# Fitting a helical minibinder to a DUF3237 family protein

A site built from β-strands and loops poses a mixed chemical problem. Its nonpolar side chains need cover from water, while its charged groups and exposed backbone need either water or a polar partner. The site studied here, on a DUF3237 family protein from Eubacteriales, presented both kinds of surface to an 83-residue helical minibinder.

Target sequence: MEQEVLVIQVTITGETRVRGGTGEAGMVAFTGVVDCPNFHGVILPGGVDTQRMTQGHLTLSARYMLEGTDRDGRPCRIFIENNGETDDPAAPMVTAPVLYTDSPALRWLETAALRGVLEPRPDGGVNIRIFAR

Starting binder: EDEFEELIRVFIRILRRAYRRSARRGGRYLSSFRFYLLVQFFVRFLRRNGFSEEEVREAVRRLREVYEELEEEEEEEEEEEEQ

Backbone model:
């Protein structure tokens, strides 16, 4: 039923964190590449994932811009804001991405029901798989 | 059983090493996000090798205990340095 529409290969390039009395918060910088049938490109500078942990509840909220070419070979950008939360480290990290794009071929993703899944890589990076229904 | 216990000892060793490496690189602790990613690796390994969901849950419980111990040790070291 779900179609994989994007796979974003994220490399974490830095992070800053603070542990307070009621939880911890972090800001994670990253870069990355996308090489999938719908889109080929990179993550532009300036993206950030804000992370919070309170009482065993982890919240992720990332925002970033992709730049590259769509399946029709046209240059385009894709804005992504990806939010998720989890209480269970044994369960897959599932997210709810929202995106905007100036690609006519990809415009349908703006209104599609999107679901993201974070997949850790052995090198310490993360793959973000985005599915559409 | 003996297989499960050996794997848990390996996972704990990896977690302790990751924690120490993070602290040495100027971080004061291993973040909750990185801990969750590490647990995801271990859980996927256990499931792929046929361990039960109860064994997975037990592994997660033990790894959380170790993570909490490491956090307490780090807090104690900070307090001692401030004295």

All structures and outcomes came from computational prediction, and none was confirmed by experiment.

In the starting model, the binder's second helix lay across the site, assisted by the preceding loop and the third helix. Each mutant was made from the incumbent, the best design up to that point, and compared with it. All mutations were in the binder, and the target's residues are identified as such.

## R21E/F41L/E71D

This mutant ranked better and became the incumbent. In helix 2, L41 covered target P120, R121 and P122 as phenylalanine had, so that patch did not require an aromatic ring. In helix 3, D71 kept the salt bridge to target R19, which gained hydrogen bonds from binder Y67 and the L30 backbone. Position 21 lay away from the interface. The improved hold on the arginine may have helped, but no mutation was tested alone.

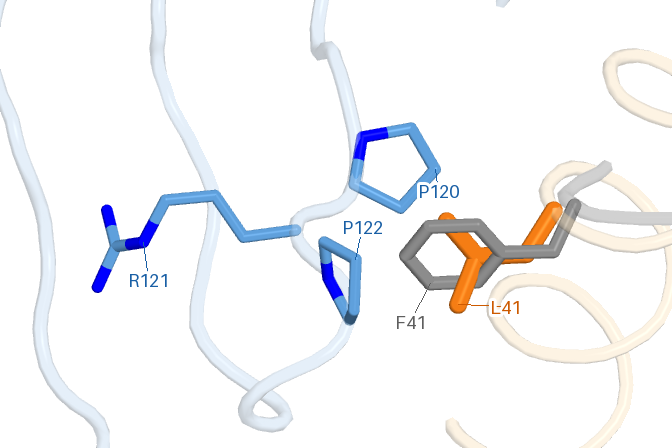
F41L beside target P120, R121 and P122, with the old side chain gray, the new one orange and target residues blue. Throughout, dashed lines are the polar contacts of just the one model drawn; the text counts only contacts that most of the models share.

## Y29M/F33Y/Q40R

The combination was predicted to be strongly deleterious and was discarded. In the loop, M29 touched target R19 but lost R17. In helix 2, Y33 stayed against target Q51 and L60 but left M93, while R40 kept the hydrogen bond to the target A91 backbone and also left M93. Placing a hydroxyl and a charge near nonpolar surface may have been costly.

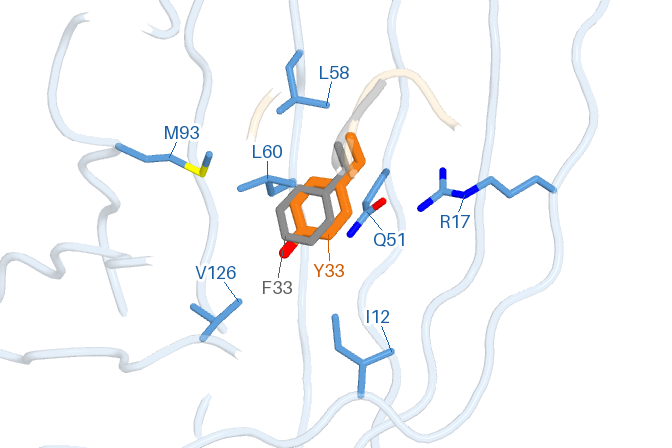
F33Y among target I12, Q51, L58, L60 and M93.

## S31W/F33R/L37V/L41V

This mutant ranked far worse, and the model could not place it reliably. In the incumbent, F33 covered target Q51, L60 and M93, and L37 covered target P120 and V126. Charging one hydrophobic anchor while shortening both leucines plausibly undermined the helix's packing, although the bulky W31 could also have interfered.

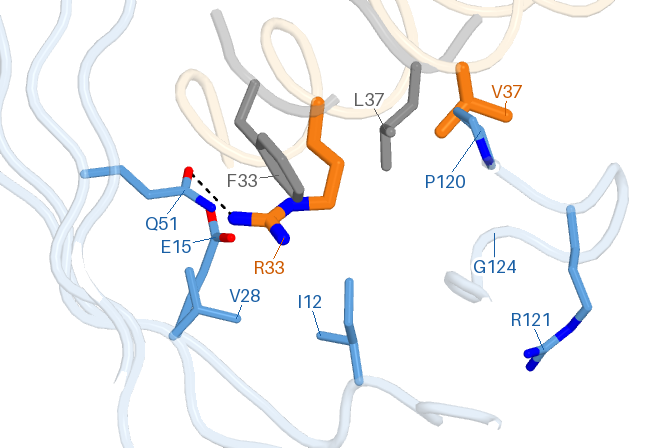
F33R and L37V near target I12, Q51 and P120.

## L37I/L41A/V60I/D71E

The result was far inferior by the score. I37 retained target P120 and V126, but A41 reached only P120, uncovering R121 and P122. In helix 3, I60 met target A90 and E71 preserved the salt bridge. Binder L30 and R44 each lost a hydrogen bond. The reduced cover at 41 was a likely cost, and β-branched isoleucine may have suited the helix less well than leucine.

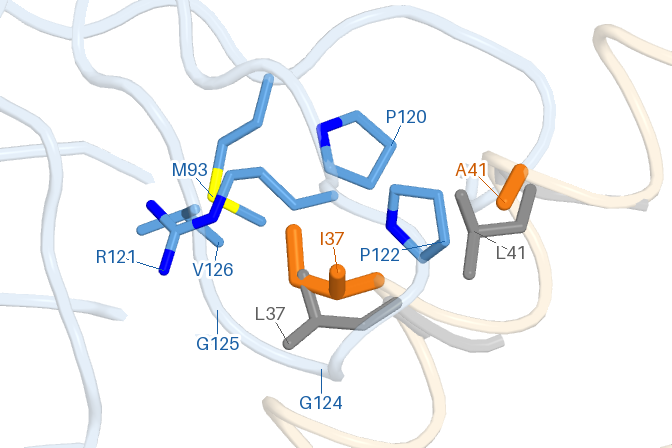
L37I and L41A against target P120, R121, P122 and V126.

## I14R/G27Q/Y29H/S32P

These mutations were together predicted to be beneficial, and all were carried forward. Q27 gave the loop a new hydrogen bond to the target E15 backbone. H29 gave up target R17 but hydrogen-bonded to R19, which also gained a salt bridge from binder E75 while losing its bonds to binder L30 and Y67.

P32 traded serine's hydrogen bonds to target E24 for packing against it, and kept target M53. Proline suits the first turn of a helix and may have stiffened this junction. R14 made no lasting contact.

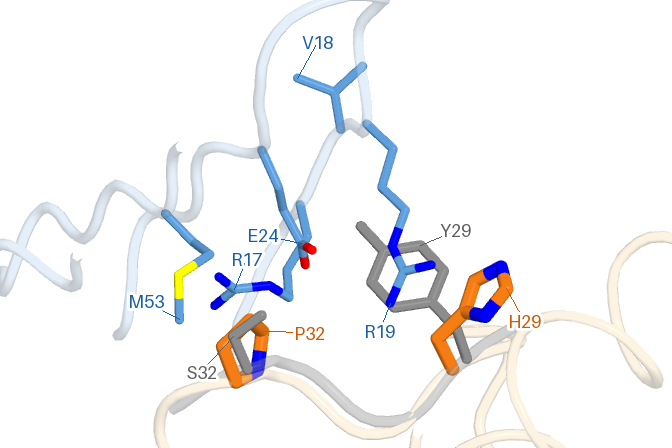
S32P and Y29H with target R17, R19, E24 and M53.

## R34H/Y36N/N49R

The predicted effect was neutral, so the incumbent stayed. H34 replaced a salt bridge to target E15 with a hydrogen bond, and position 49 remained outside the interface. Y36 had touched target M53, L58, T86, P89 and M93 and bonded to the G56 backbone, whereas N36 touched only P89. Either the tyrosine contributed less than its footprint suggested, or other changes, such as binder H29 bonding to target E24, compensated.

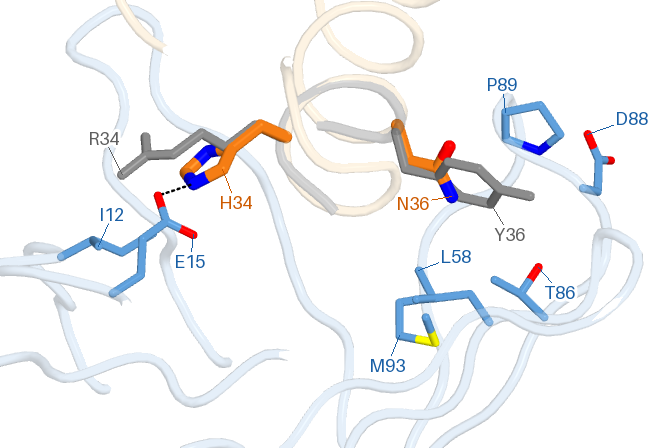
Y36N and R34H near target E15, L58, P89 and M93.

## S31Q/L41M/Y67D

This mutant ranked worse. Q31 added a hydrogen bond to target E15, but binder Q27 lost its bond to that residue and R34 lost its salt bridge, suggesting competition for one partner. M41 no longer touched target R121, and binder R44 released the target P120 backbone. D67 removed only a marginal contact with target R19.

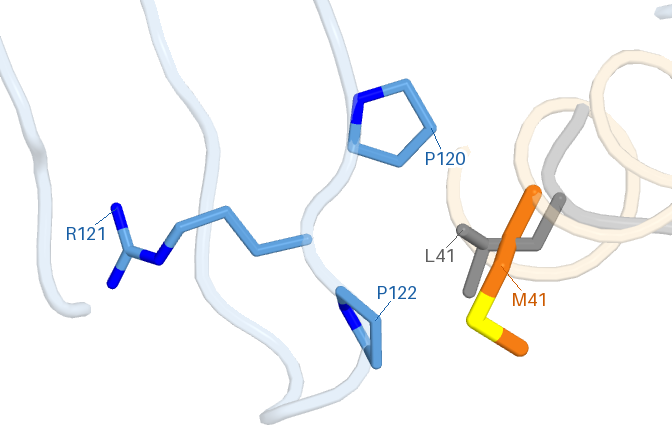
L41M beside target P120, R121 and P122.

## P32V/Y36F/R64N

By the score, this mutant was inferior. V32 kept target M53 but lost E24. F36, lacking a hydroxyl, lost the target G56 bond along with M53 and L58. N64 barely reached target P89 and lost arginine's hydrogen bond to the target D87 backbone. Since the tyrosine had proved replaceable, the changes at 32 and 64 were reasonable suspects.

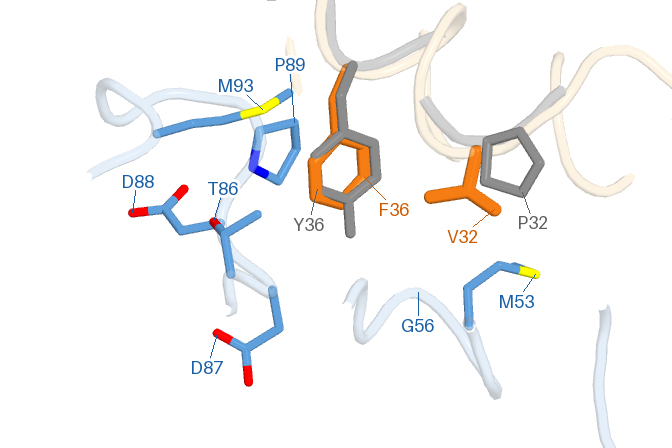
Y36F and P32V near target M53, G56, T86, P89 and M93.

## Y36M/V39L/E78A

This mutant ranked better and replaced the incumbent. M36 retained target L58, P89 and M93, the nonpolar heart of the tyrosine's footprint. L39 extended from target P89 to A90, which binder Q40 and V60 now also touched, while V43 and R47 withdrew. A78 made no steady contact. Flexible methionine and helix-favoring leucine may have seated helix 2 more comfortably against this target loop.

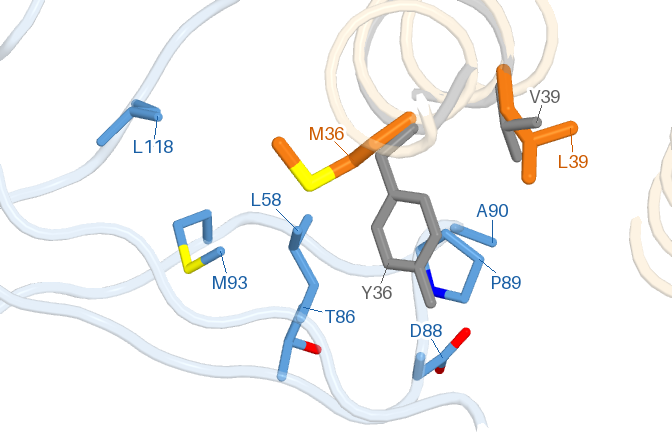
Y36M and V39L against target L58, P89, A90 and M93.

## F33M/L41Q/R44Y/D71L

The predicted effect was strongly deleterious, and the binder shifted on the target. M33 left target L60 and L118 for a broader area including R17, E24 and M53. Q41 touched only target P120, Y44 replaced a hydrogen bond with packing, and L71 abandoned the target R19 salt bridge. Binder R34 ended up near the like charge of target R17. Methionine's many new contacts probably reflected displacement rather than better fit.

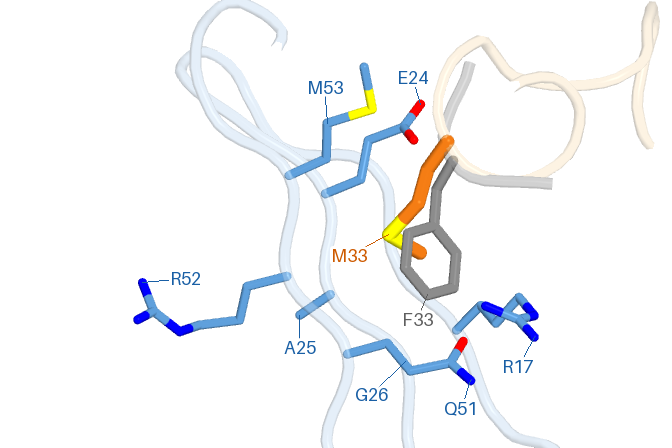
F33M with target R17, E24, Q51 and M53, the old binder laid onto the new pose.

## P32D/M36K/L37V/L41V

This mutant was far inferior by the score and had no dependable binding geometry. Judging from the incumbent, D32 would have faced acidic target E24, and K36 would have brought a charge to target L58, P89 and M93. Both leucines were again shortened. Any of these could have disrupted the fit.

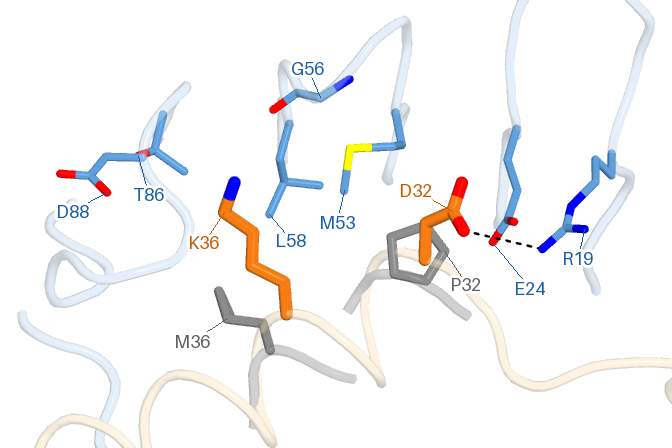
M36K and P32D near target E24, M53 and L58.

## V10E/I12K/R64K

The ranking was essentially unchanged, and the incumbent was retained. Binder positions 10 and 12, in helix 1, made no steady target contact before or after. K64 lay against target P89 as arginine had, suggesting that the aliphatic stem of either side chain could serve.

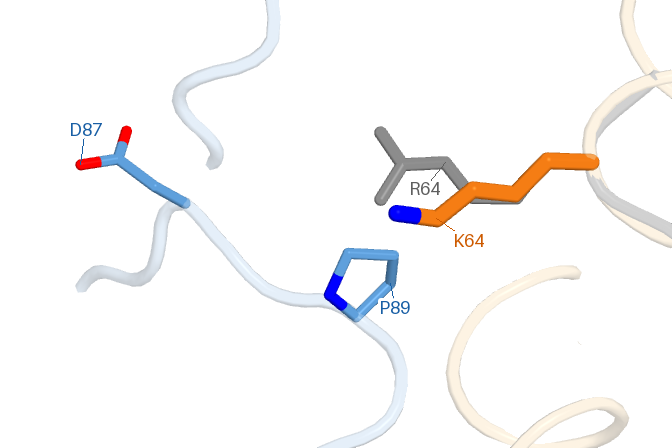
R64K beside target D87 and P89.

## R34H/M36A/Q40M

This mutant ranked far worse. H34 only grazed target I12 and E15, and A36 kept target P89 but lost L58 and M93. M40 preserved packing on target A90 and P120 but could not reproduce glutamine's hydrogen bonds to the target P89 and A91 backbone. Because H34 and a small residue at 36 had been tolerated in an earlier background, the loss of Q40 was a plausible cause.

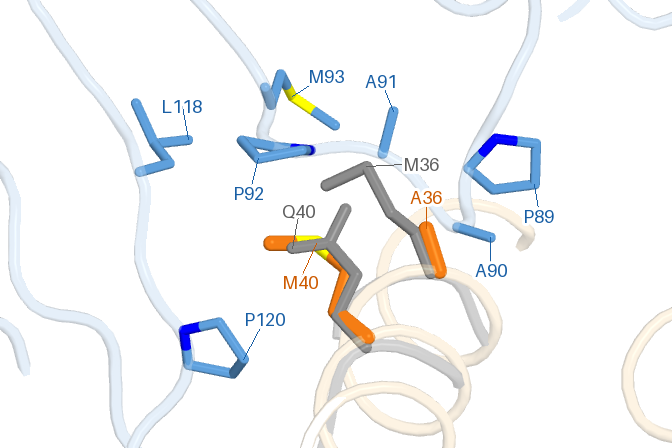
Q40M and M36A with target P89, A90, A91, M93 and P120.

## S31Q/R34Y/M36F/L39I

The set was predicted to be strongly deleterious. Q31 stayed on target R17, and Y34 exchanged the target E15 salt bridge for a hydrogen bond and packing. F36 spread onto target M53, T86, D87 and D88, while I39 lost target A90, as did binder Q40 and V60. The larger ring may have pushed that loop away, so its wider footprint need not have meant a closer fit.

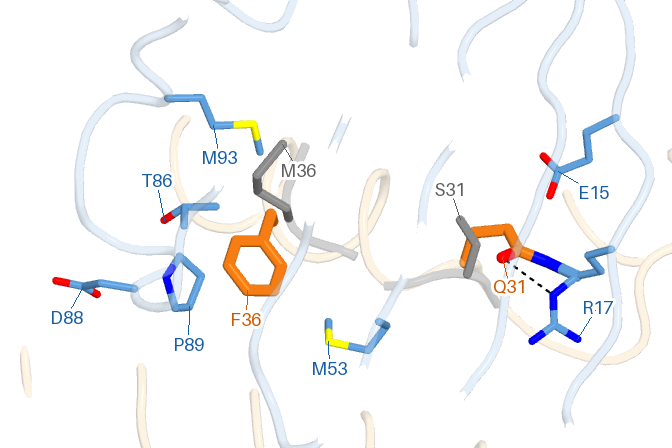
M36F and S31Q with target R17, M53, T86, P89 and M93.

## S31W/P32W/R34W/R64H

This mutant ranked far worse, with no trustworthy placement on the target. Three tryptophans replaced residues that had met target R17, E24, M53 and E15, and H64 replaced a contact with target P89. Crowding at the start of helix 2 was a likely explanation, though it remained conjecture.

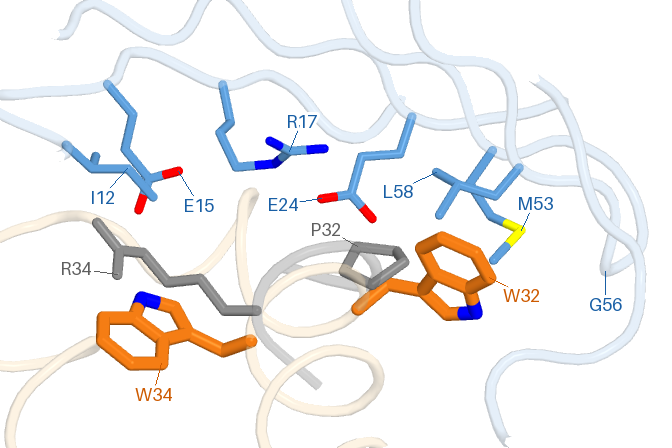
P32W and R34W near target E15, E24 and M53, the mutant laid onto the earlier design's pose.

## R9E/L39I/L41Y

This combination was inferior by the score. Position 9 lay outside the interface. I39 touched target A90 but lost P89, and Y41 lost target R121. Binder R44 moved its hydrogen bond from the target P120 backbone to L118. Neither replacement matched leucine's coverage, which may explain the decline.

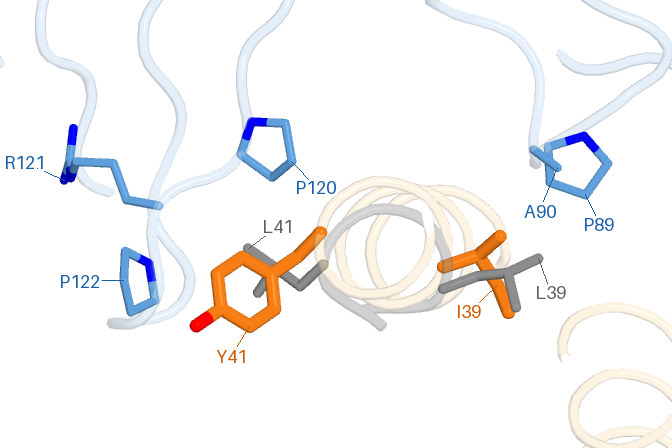
L41Y and L39I beside target P89, A90, P120 and P122.

## Q27A/L41V/V43L/Y67F

The mutant ranked worse. A27 lost the hydrogen bond and packing with target E15, the clearest structural cost. V41 retained all three of leucine's partners, although valine is less favorable in a helix. L43 packed more closely on target A90, and F67 lost a faint contact with target R19.

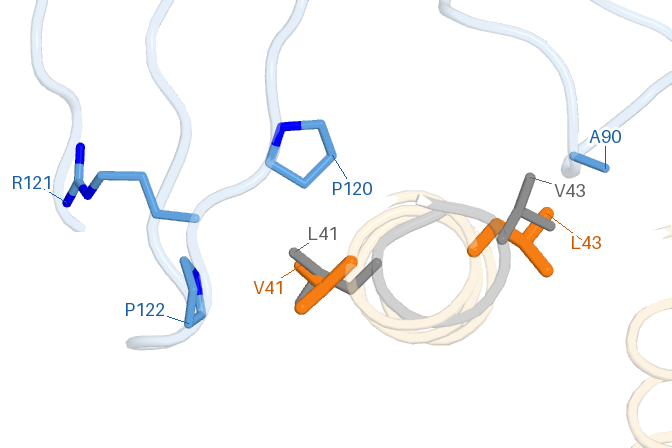
L41V and V43L with target A90, P120, R121 and P122.

## S31V/F33Y/R34Y/R44Q

These mutations were predicted to be strongly deleterious, and the model found no reliable arrangement. Y33 again added a hydroxyl where phenylalanine had met target Q51, L60 and L118. V31 put a branched side chain beside target R17, and the arginines that had bonded to target E15 and P120 were both removed. The individual costs could not be separated.

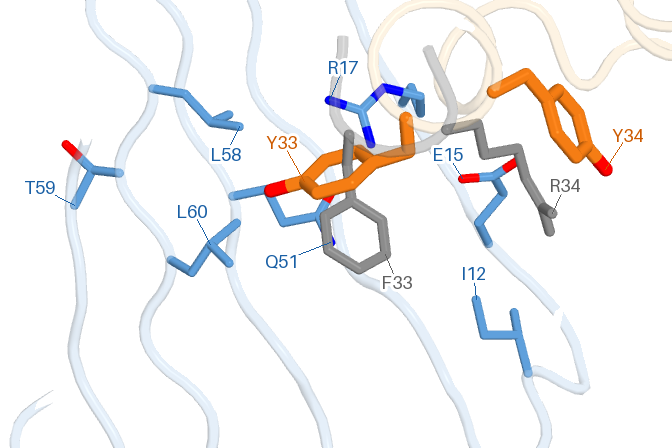
F33Y and R34Y near target E15, Q51 and L60, the mutant laid onto the earlier design's pose.

## S31Q/L41M/R44L/D71N

This mutant was far inferior by the score. Q31 touched target E15 as well as R17, and M41 preserved leucine's contacts. L44, however, lost the hydrogen bond to the target P120 backbone, and uncharged N71 scarcely reached target R19. These polar losses at opposite edges of the site probably contributed, despite a salt bridge from binder E75 to that arginine.

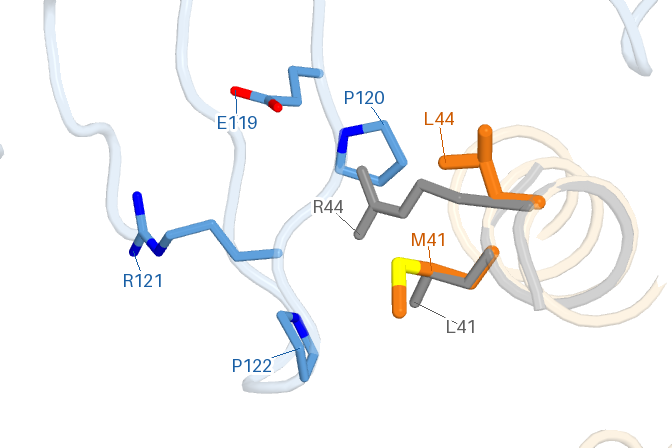
L41M and R44L beside target E119, P120, R121 and P122.

## The final design

The best design was the mutant that introduced Y36M/V39L/E78A, which also carried R21E/F41L/E71D and I14R/G27Q/Y29H/S32P. It ranked far better than the start, and its interface was predicted with confidence.

Final binder: EDEFEELIRVFIRRLRRAYRESARRGQRHLSPFRFMLLLQLFVRFLRRNGFSEEEVREAVRRLREVYEELDEEEEEEAEEEEQ

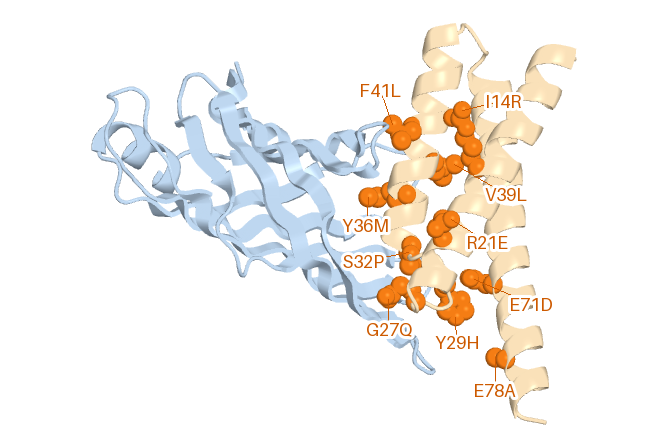
The final complex, with the target pale blue, the binder pale orange and side chains that differ from the start as orange spheres.

## What the predictions favored

Because mutations came in groups, these preferences remained inferences. The predictions favored a hydrophobic face on binder helix 2: F33 against target L60 and L118, M36 against target L58, P89 and M93, L37 against target P120 and V126, L39 on target P89 and A90, and L41 across target P120 to P122. Proline suited position 32, while position 36 showed some latitude.

Around this core, they favored polar side chains with specific partners. Binder Q40 and R44 bonded to exposed target backbone, Q27 and R34 engaged target E15, and H29 and acidic D71 engaged target R19. Position 31 did best as a small serine, and 64 accepted either arginine or lysine.

The changes to avoid were charge or hydroxyl groups at 33, β-branched replacements for the leucines, bulky rings at the start of helix 2, and loss of the polar contacts at 40, 44 and 71. A larger footprint alone did not predict better binding.